User: The target is a bacterial nucleotidyltransferase: MKLDTSSLSNAINSLEKAINYSKEHFASHPNDGIGLEVIRAGVIQNFEFTYEICWKMIKRWLDNNYSESYTIGFSRRQIFRAGAENLLIKDFELWLTFHELRNKTSHTYDPEIAEEIYNQAENFLREAELLLSSLEARND

The starting design is a 94-residue minibinder: SFLFRDESLLSEEEKEILERVVRRAFATLAAFLEEVQAEGPGAGEARRDFEESSESLIEFAEEEGLRRFKRRLEDFRKEDPETQLQMLRRILAQ

This is the structural model for those sequences.
């Protein structure tokens, strides 16, 4: 059964647009503190949404590749470990960093955590694009 | 199947497959709780892993309409980690 990757592709496109807009706005309007905060929040929200889709797509791929019940009871770390073992992702440790950042946003709003997510957004975009490519290459 | 013998909507084959998968998941939960009890630098991560894993099992039980199993998992999650580990070890020894 073919895996539907359109949700991930759409999320990646939205994240990319948010990142690009943020970089262009900051370069043109470095003194617009309120605007930068609003735009940065948009990047973070896109990170959170795309991150959730990423691990769920890995989970679905694993269940399709092995068995319907294969990932029942897996934690996020176990999902990413299995993803790396199956060459869906290359940098397991970086995905653990994304997981930690995602967890920190779930418990409380913290400007320092928000800034760290923003600074990692391009790395995350690249990793999500690689995941999408890997899923599409193995989609039969 | 010991864990799912009362599930009248499941075939015997389905019960056997489900029991094997769930016992594997229970073994993993027990390992996370052992890491939590060790109180080392990875205890926080292990606690999150335990929470995510047990939530995944509850969501699965709901999706499959396994109401008794779901309730048992919910009750299990309310116990302290020491009791949870004892419960899992008893089940896995069977």
């Amino acid at each position: 059964m073919k895996l539907d990757t359109s949700s991930l592709s759409n999320a990646i496109n939205s994240l990319e647009k948010a990142i690009n807009y943020s970089k262009e706005h900051f370069a043109s309007h470095p003194n617009d503190g309120i605007g930068l905060e609003v735009i940065r929040a948009g990047v973070i929200q896109n990170f959170e949404f795309t991150y959730e889709i990423c691990w769920k797509m890995i989970k679905r791929w694993l269940d399709n590749n092995y068995s319907e019940s294969y990932t029942i009871g897996f934690s996020r770390r176990q999902i990413f470990r299995a993803g790396a073992e199956n060459l869906l992702i290359k940098d397991f440790e970086l995905w653990l960093t994304f997981h930690e950042l995602r967890n920190k946003t779930s418990h409380t709003y913290d400007p320092e955590i928000a800034e760290e997510i923003y600074n990692q957004a391009e790395n995350f975009l690249r990793e999500a694009e690689l995941l999408l490519s890997s899923l599409e290459a193995r989609n039969d | 199947s010991f864990l799912f013998r009362d599930e009248s909507l499941l075939s015997e084959e389905e019960k056997e497959i489900l029991e094997r998968v769930v016992r594997r998941a229970f073994a993993t939960l027990a390992a996370f709780l052992e890491e939590v009890q060790a109180e080392g630098p990875g205890a926080g991560e292990a606690r999150r892993d335990f929470e995510e894993s047990s939530e995944s099992l509850i969501e699965f039980a709901e999706e499959e309409g396994l109401r008794r199993f779901k309730r048992r998992l919910e009750d299990f999650r309310k116990e302290d980690p020491e009791t949870q580990l004892q419960m899992l070890r008893r089940i896995l020894a069977q």

Where do they meet?

Expert: The site comprises the target's loop from S69 to S75 and its helical residues K59, R76, R77, Q78, H99 and N103. On binder helix 1, V21 rests against target S69 and I72, while R24 hydrogen-bonds to the backbone of target S69 and Y70. Helix 2 supplies most other contacts. All structures and outcomes here are computed predictions, unconfirmed by experiment.

User: Binder E45 forms a salt bridge with target R77 and lies near the like-charged target E100. Binder S56 touches target G73 and hydrogen-bonds to its backbone. Does binding survive E45->Q/S56->I intact?

Expert: No, predicted binding weakens greatly, and no reliable pose emerges. Losing either the charge or the hydroxyl could be responsible. The starting design remains the parent, the best design so far, on which mutants are built.

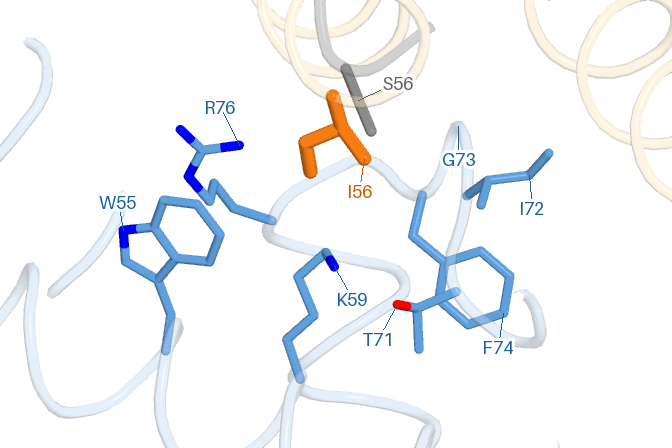
S56->I near target K59, I72 and G73, with the old side chain gray, the new one orange and target residues blue. Only one of the repeated predictions is pictured each time, with dashes for its possible hydrogen bonds; the text goes by what most predictions agree on, which may be fewer bonds.

User: Binder A25 grazes target I72 and G73. Binder E52 lies against target S75 and R76, hydrogen-bonding to the R76 backbone and to target H99. Is A25->T/E52->A favourable?

Expert: No, it is predicted to be highly unfavourable, with no dependable placement of the binder. Alanine cannot make glutamate's side-chain hydrogen bonds, a plausible cause, though the threonine may contribute.

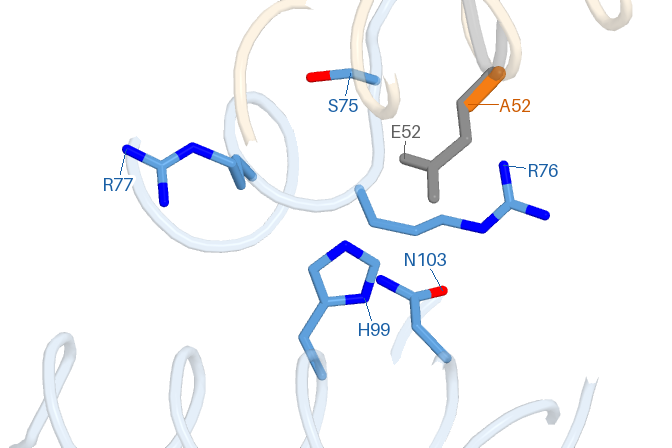
E52->A overlaid on the parent's pose, near target S75, R76 and H99.

User: Binder L57, on helix 2, only brushes target I72 and G73. True or false: the L57->N mutant and the parent bind about equally?

Expert: False; the mutant is predicted to bind worse. N57 keeps that light contact, and binder A25 and S53 settle against the loop, but binder E64 now lies near target E68. That repulsion, or poorer packing within the binder without leucine, may explain it.

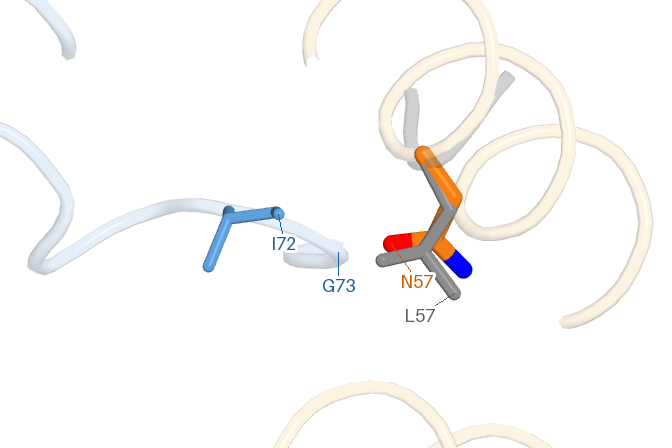
L57->N beside target I72 and G73.

User: Binder F32 leans on target Q78. Binder D49 sits against target S75 and R77, with a hydrogen bond to the former and a salt bridge to the latter. Would F32->L/D49->E make the complex more or less stable?

Expert: Less stable, by prediction. L32 makes no lasting contact, E49 keeps the packing without the polar bonds, and binder R24 loses its bond to target S69. Glutamate may be too long here despite its matching charge, but neither mutation is isolated.

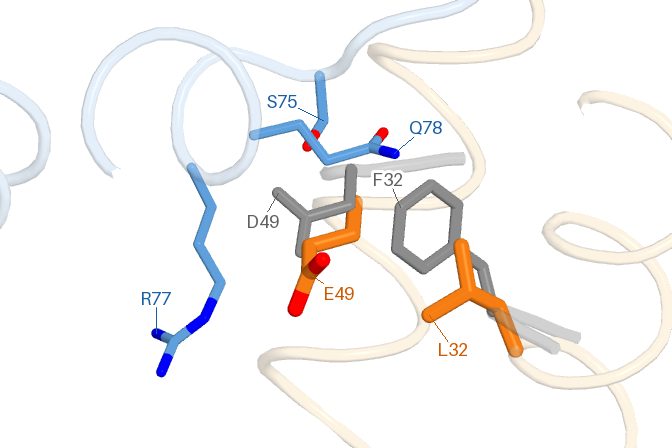
F32->L/D49->E with target S75, R77 and Q78.

User: Binder A25, on helix 1, hardly reaches target I72 and G73. Hypothetically, would A25->L make binding worse or better?

Expert: Much worse, as modelled. Leucine does pack against both, but binder V21 loses target S69 and I72, and binder R24 loses its S69 bond. The bulk probably pushes the neighbouring part of helix 1 off the loop.

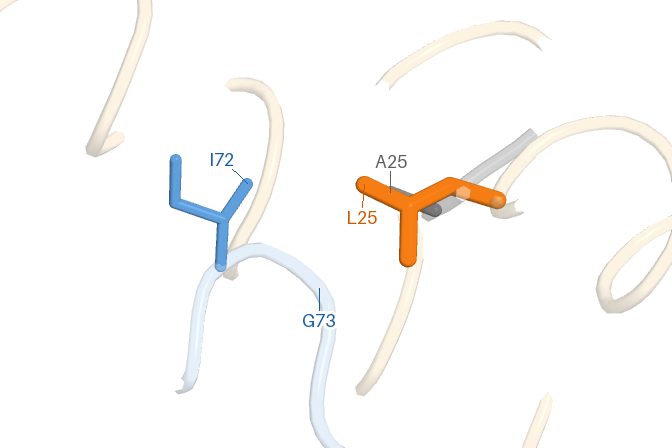
A25->L beside target I72 and G73.

User: Binder F32 contacts target Q78, and binder E52 holds target S75, R76 and H99. Does F32->L/E52->A weaken or strengthen binding?

Expert: It sharply weakens predicted binding, leaving the pose uncertain. Both mutants carrying E52->A fare badly, which points to the glutamate without isolating it.

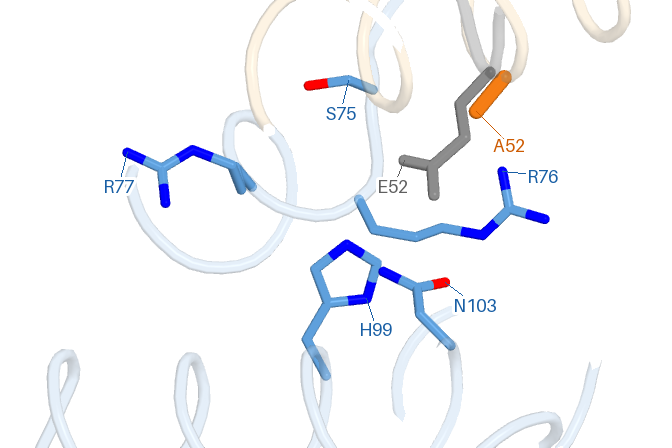
E52->A superimposed on the parent, with target S75, R76 and H99.

User: Does binding survive E52->G alone, which removes the binder side chain meeting target S75, R76 and H99?

Expert: No, computed binding falls steeply. G52 merely skims target S75, and the bonds to R76 and H99 vanish. Binder S56 also switches its backbone partner from target G73 to F74. E52 appears to be an anchor, although glycine may also loosen helix 2.

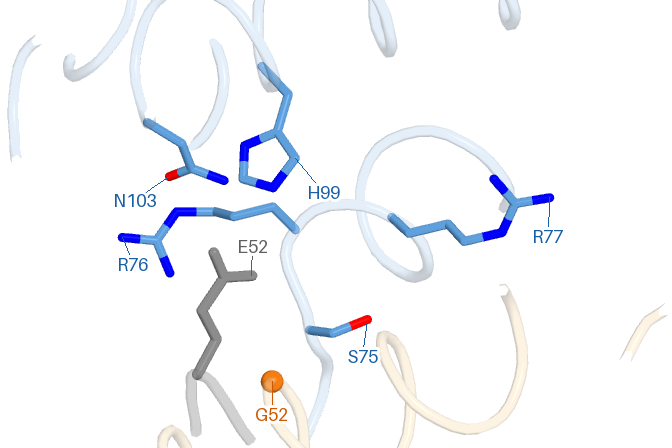
E52->G near target S75, R76 and H99.

User: On helix 2, binder R48 rests on target N103, while binder E63 has no consistent contact. Is R48->N/E63->R a favourable change?

Expert: Yes, predicted binding improves, and this mutant becomes the parent. N48 hydrogen-bonds to target H99 and R63 lightly touches target E68, though binder F32 eases off target Q78. The new bond may help, as may a positive charge near E68; their shares cannot be separated.

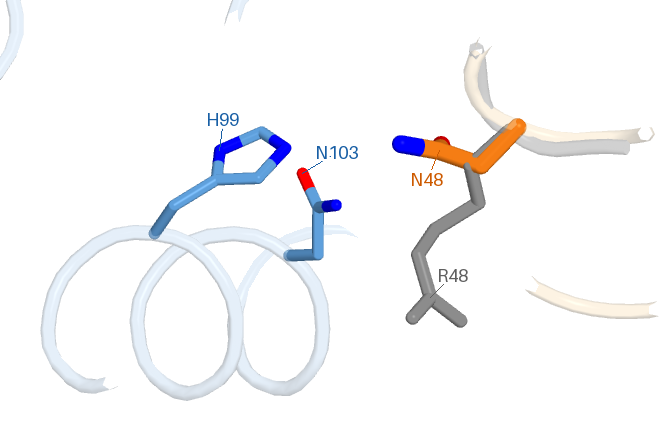
R48->N beside target H99 and N103.

User: Binder S53 hydrogen-bonds to the target G73 backbone, and binder L57 grazes target I72 and G73. True or false: S53->N/L57->I binds about as well as the new parent?

Expert: False; it is expected to bind far worse, and its placement is unresolved. Asparagine may not fit where serine does, or branched isoleucine may disturb the helix.

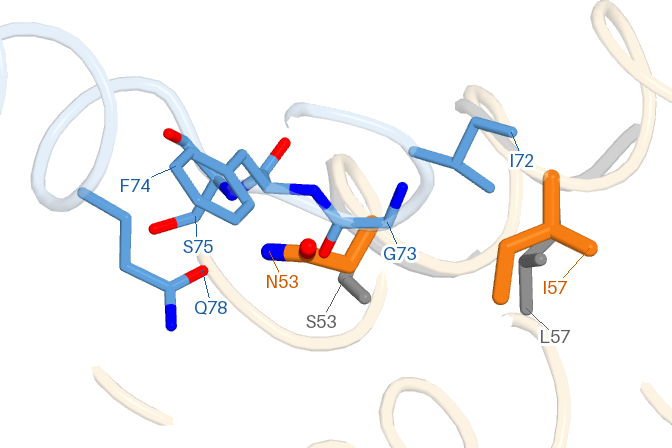
S53->N/L57->I overlaid on the parent's pose, near target I72, G73 and F74.

User: Binder F26, on helix 1, makes no lasting target contact. With F26->Y, would the complex be more or less stable?

Expert: About equally stable in the prediction, so the parent stays. Y26 does not engage the target either, which probably makes its hydroxyl immaterial.

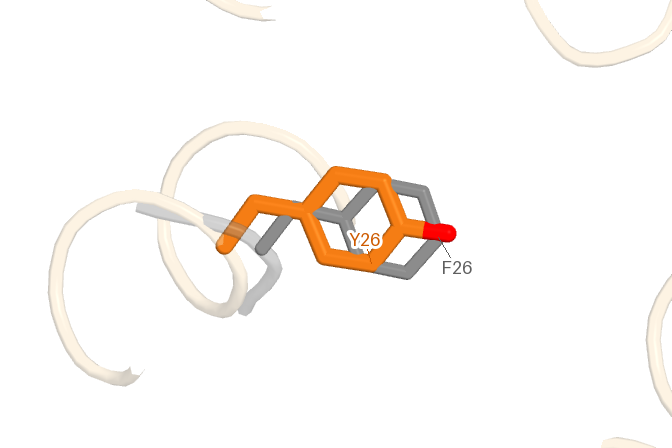
F26->Y, with no target residue close enough to draw.

User: Binder F32 now just brushes target S75 and Q78, while binder E52 still holds target S75, R76 and H99. Would F32->G/E52->G make binding worse or better?

Expert: Far worse, by prediction, with no trustworthy pose. E52->G alone is very damaging in the starting design, so it could account for this without any effect from position 32.

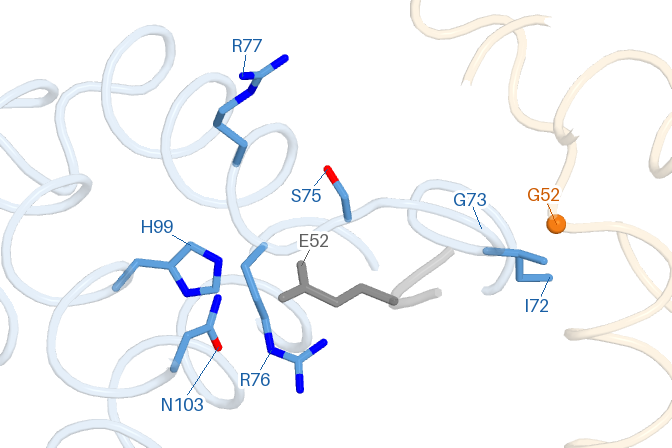
E52->G superimposed on the parent, with target S75, R76, R77 and H99.

User: Binder D49 touches and hydrogen-bonds to target S75 and pairs with target R77. Does D49->N weaken or strengthen binding?

Expert: It greatly weakens modelled binding, and no clear arrangement emerges. Asparagine keeps roughly the shape but drops the charge, suggesting that the salt bridge matters.

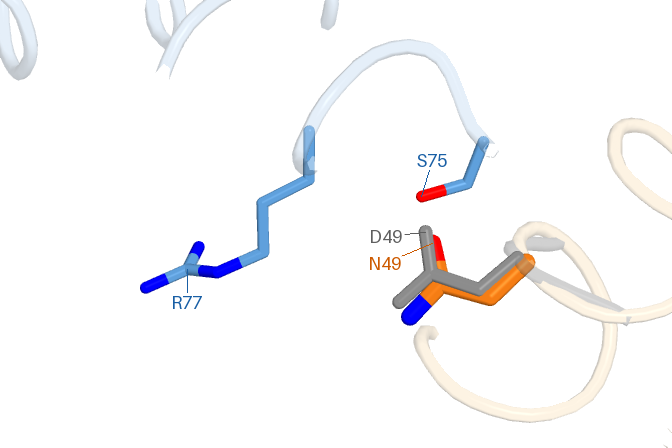
D49->N beside target S75 and R77.

User: Does binding survive E52->K, which reverses the binder's charge against target S75, R76 and H99?

Expert: No, it is predicted to weaken severely, with no reliable docking. Lysine cannot accept glutamate's hydrogen bonds, and target R76 and R77 probably repel it.

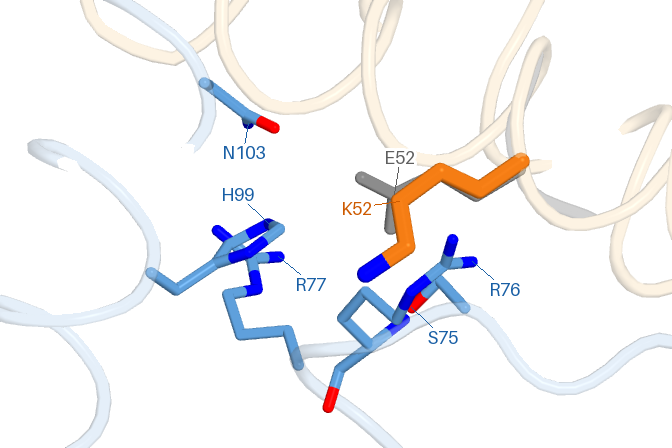
E52->K overlaid on the parent's pose, near target R76, R77 and H99.

User: Binder S56 lies against target G73 and bonds to its backbone. Is S56->D favourable?

Expert: Yes, predicted binding improves, and the mutation joins R48->N/E63->R in the parent. D56 keeps the G73 contacts and adds a salt bridge to target K59, while binder F32 returns to target Q78. The gain likely comes from reaching a positive charge without releasing the loop.

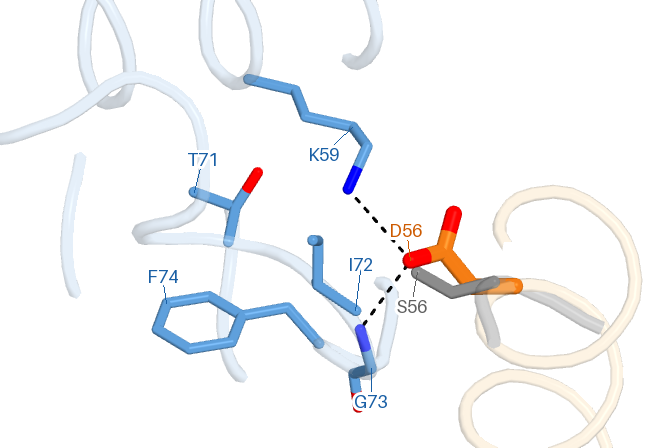
S56->D with target K59, I72 and G73.

User: Neither binder I17, on helix 1, nor binder G44, on helix 2, steadily touches the target. True or false: I17->E/G44->E binds about as well as this parent?

Expert: False; computed binding is much worse, and the pose is uncertain. Direct contacts do not explain this. Either new charge might disturb the binder's own structure.

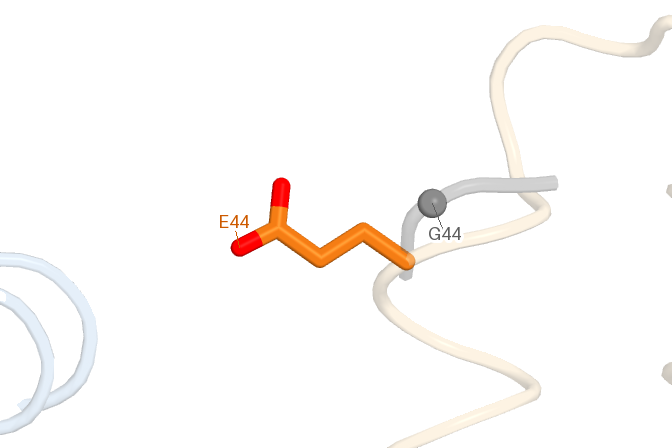
G44->E overlaid on the parent's pose, with no target residue close enough to draw.

User: Binder F26 and K78, the latter on helix 3, both lack stable target contacts. Would F26->Y/K78->A make the complex more or less stable?

Expert: About equally stable, as modelled, and the parent is kept. Neither new residue engages the target. Binder F32 loses its packing against target Q78, suggesting that this contact is dispensable.

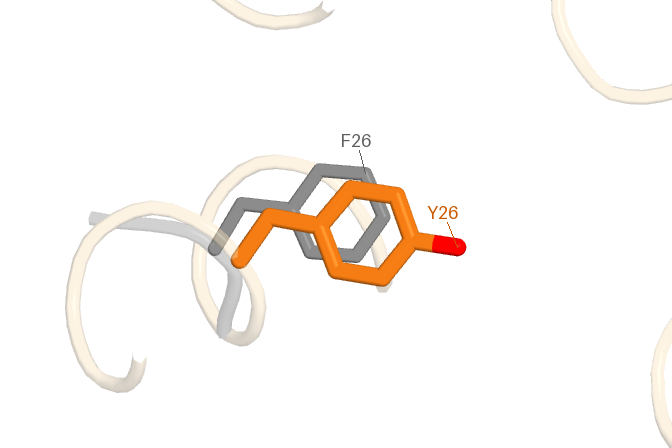
F26->Y, with no target residue within drawing range.

User: Binder F60, on helix 2, rests against target I72, while binder K78 has no regular target partner. Hypothetically, would F60->A/K78->A make binding worse or better?

Expert: Neither, by prediction, so the parent is unchanged. A60 still meets target I72, binder R24 gains a bond to that residue's backbone, and binder F32 again leaves target Q78. The ring at position 60 seems unnecessary.

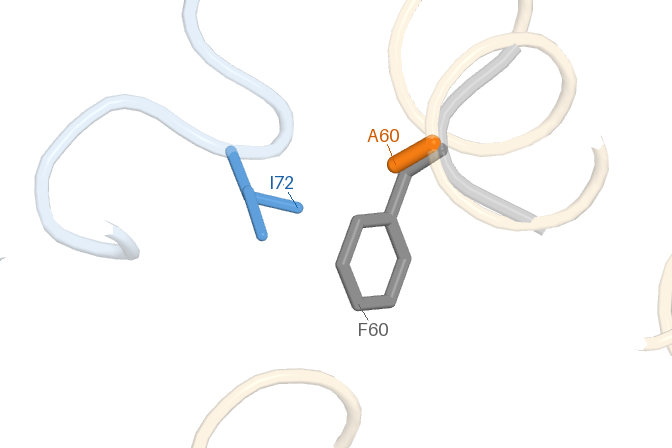
F60->A beside target I72.

User: Binder I17 has no persistent target contact. Does I17->E alone weaken or strengthen binding?

Expert: It weakens predicted binding greatly, leaving no convincing pose, so the damage does not require G44->E. Interface contacts offer no explanation. Isoleucine may support the binder's hydrophobic core, where a charge would be costly.

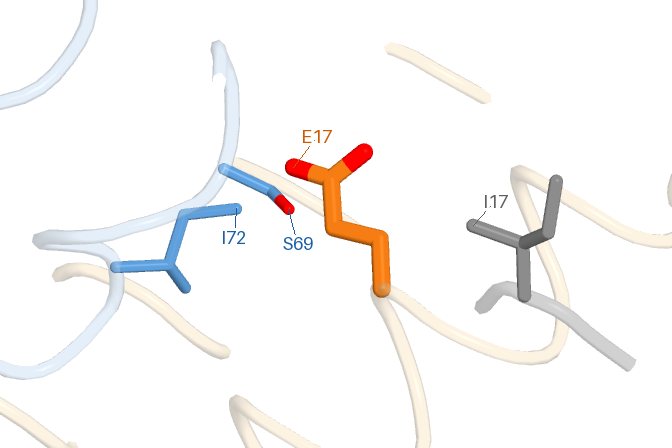
I17->E superimposed on the parent, near target S69 and I72.

User: Which design is best overall?

Expert: The R48->N/S56->D/E63->R mutant has a confidently modelled interface and is predicted to bind far better than the start. Its sequence is: SFLFRDESLLSEEEKEILERVVRRAFATLAAFLEEVQAEGPGAGEARNDFEESSEDLIEFAEREGLRRFKRRLEDFRKEDPETQLQMLRRILAQ

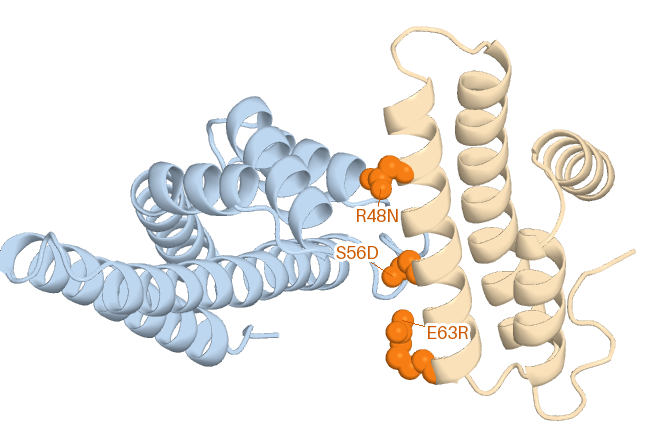
The final complex, with the target pale blue, the binder pale orange and the R48->N/S56->D/E63->R side chains as orange spheres.

User: What does this target want from a binder?

Expert: The predictions favour an acidic face on binder helix 2: aspartate at 49 for target S75 and R77, glutamate at 52 for the target R76 backbone and H99, and aspartate at 56 for target K59 and G73. Binder N48 and R63 are favoured as a pair. Binder V21, R24 and S53 hold the target loop and binder E45 pairs with target R77, though none is changed alone.

They also favour keeping binder position 25 small and positions 17 and 57 hydrophobic, while the F60 ring and F32 contact look optional. They disfavour neutralising D49, removing or reversing the charge of E52, crowding the loop from position 25, and putting polar residues where the binder probably needs its own packing.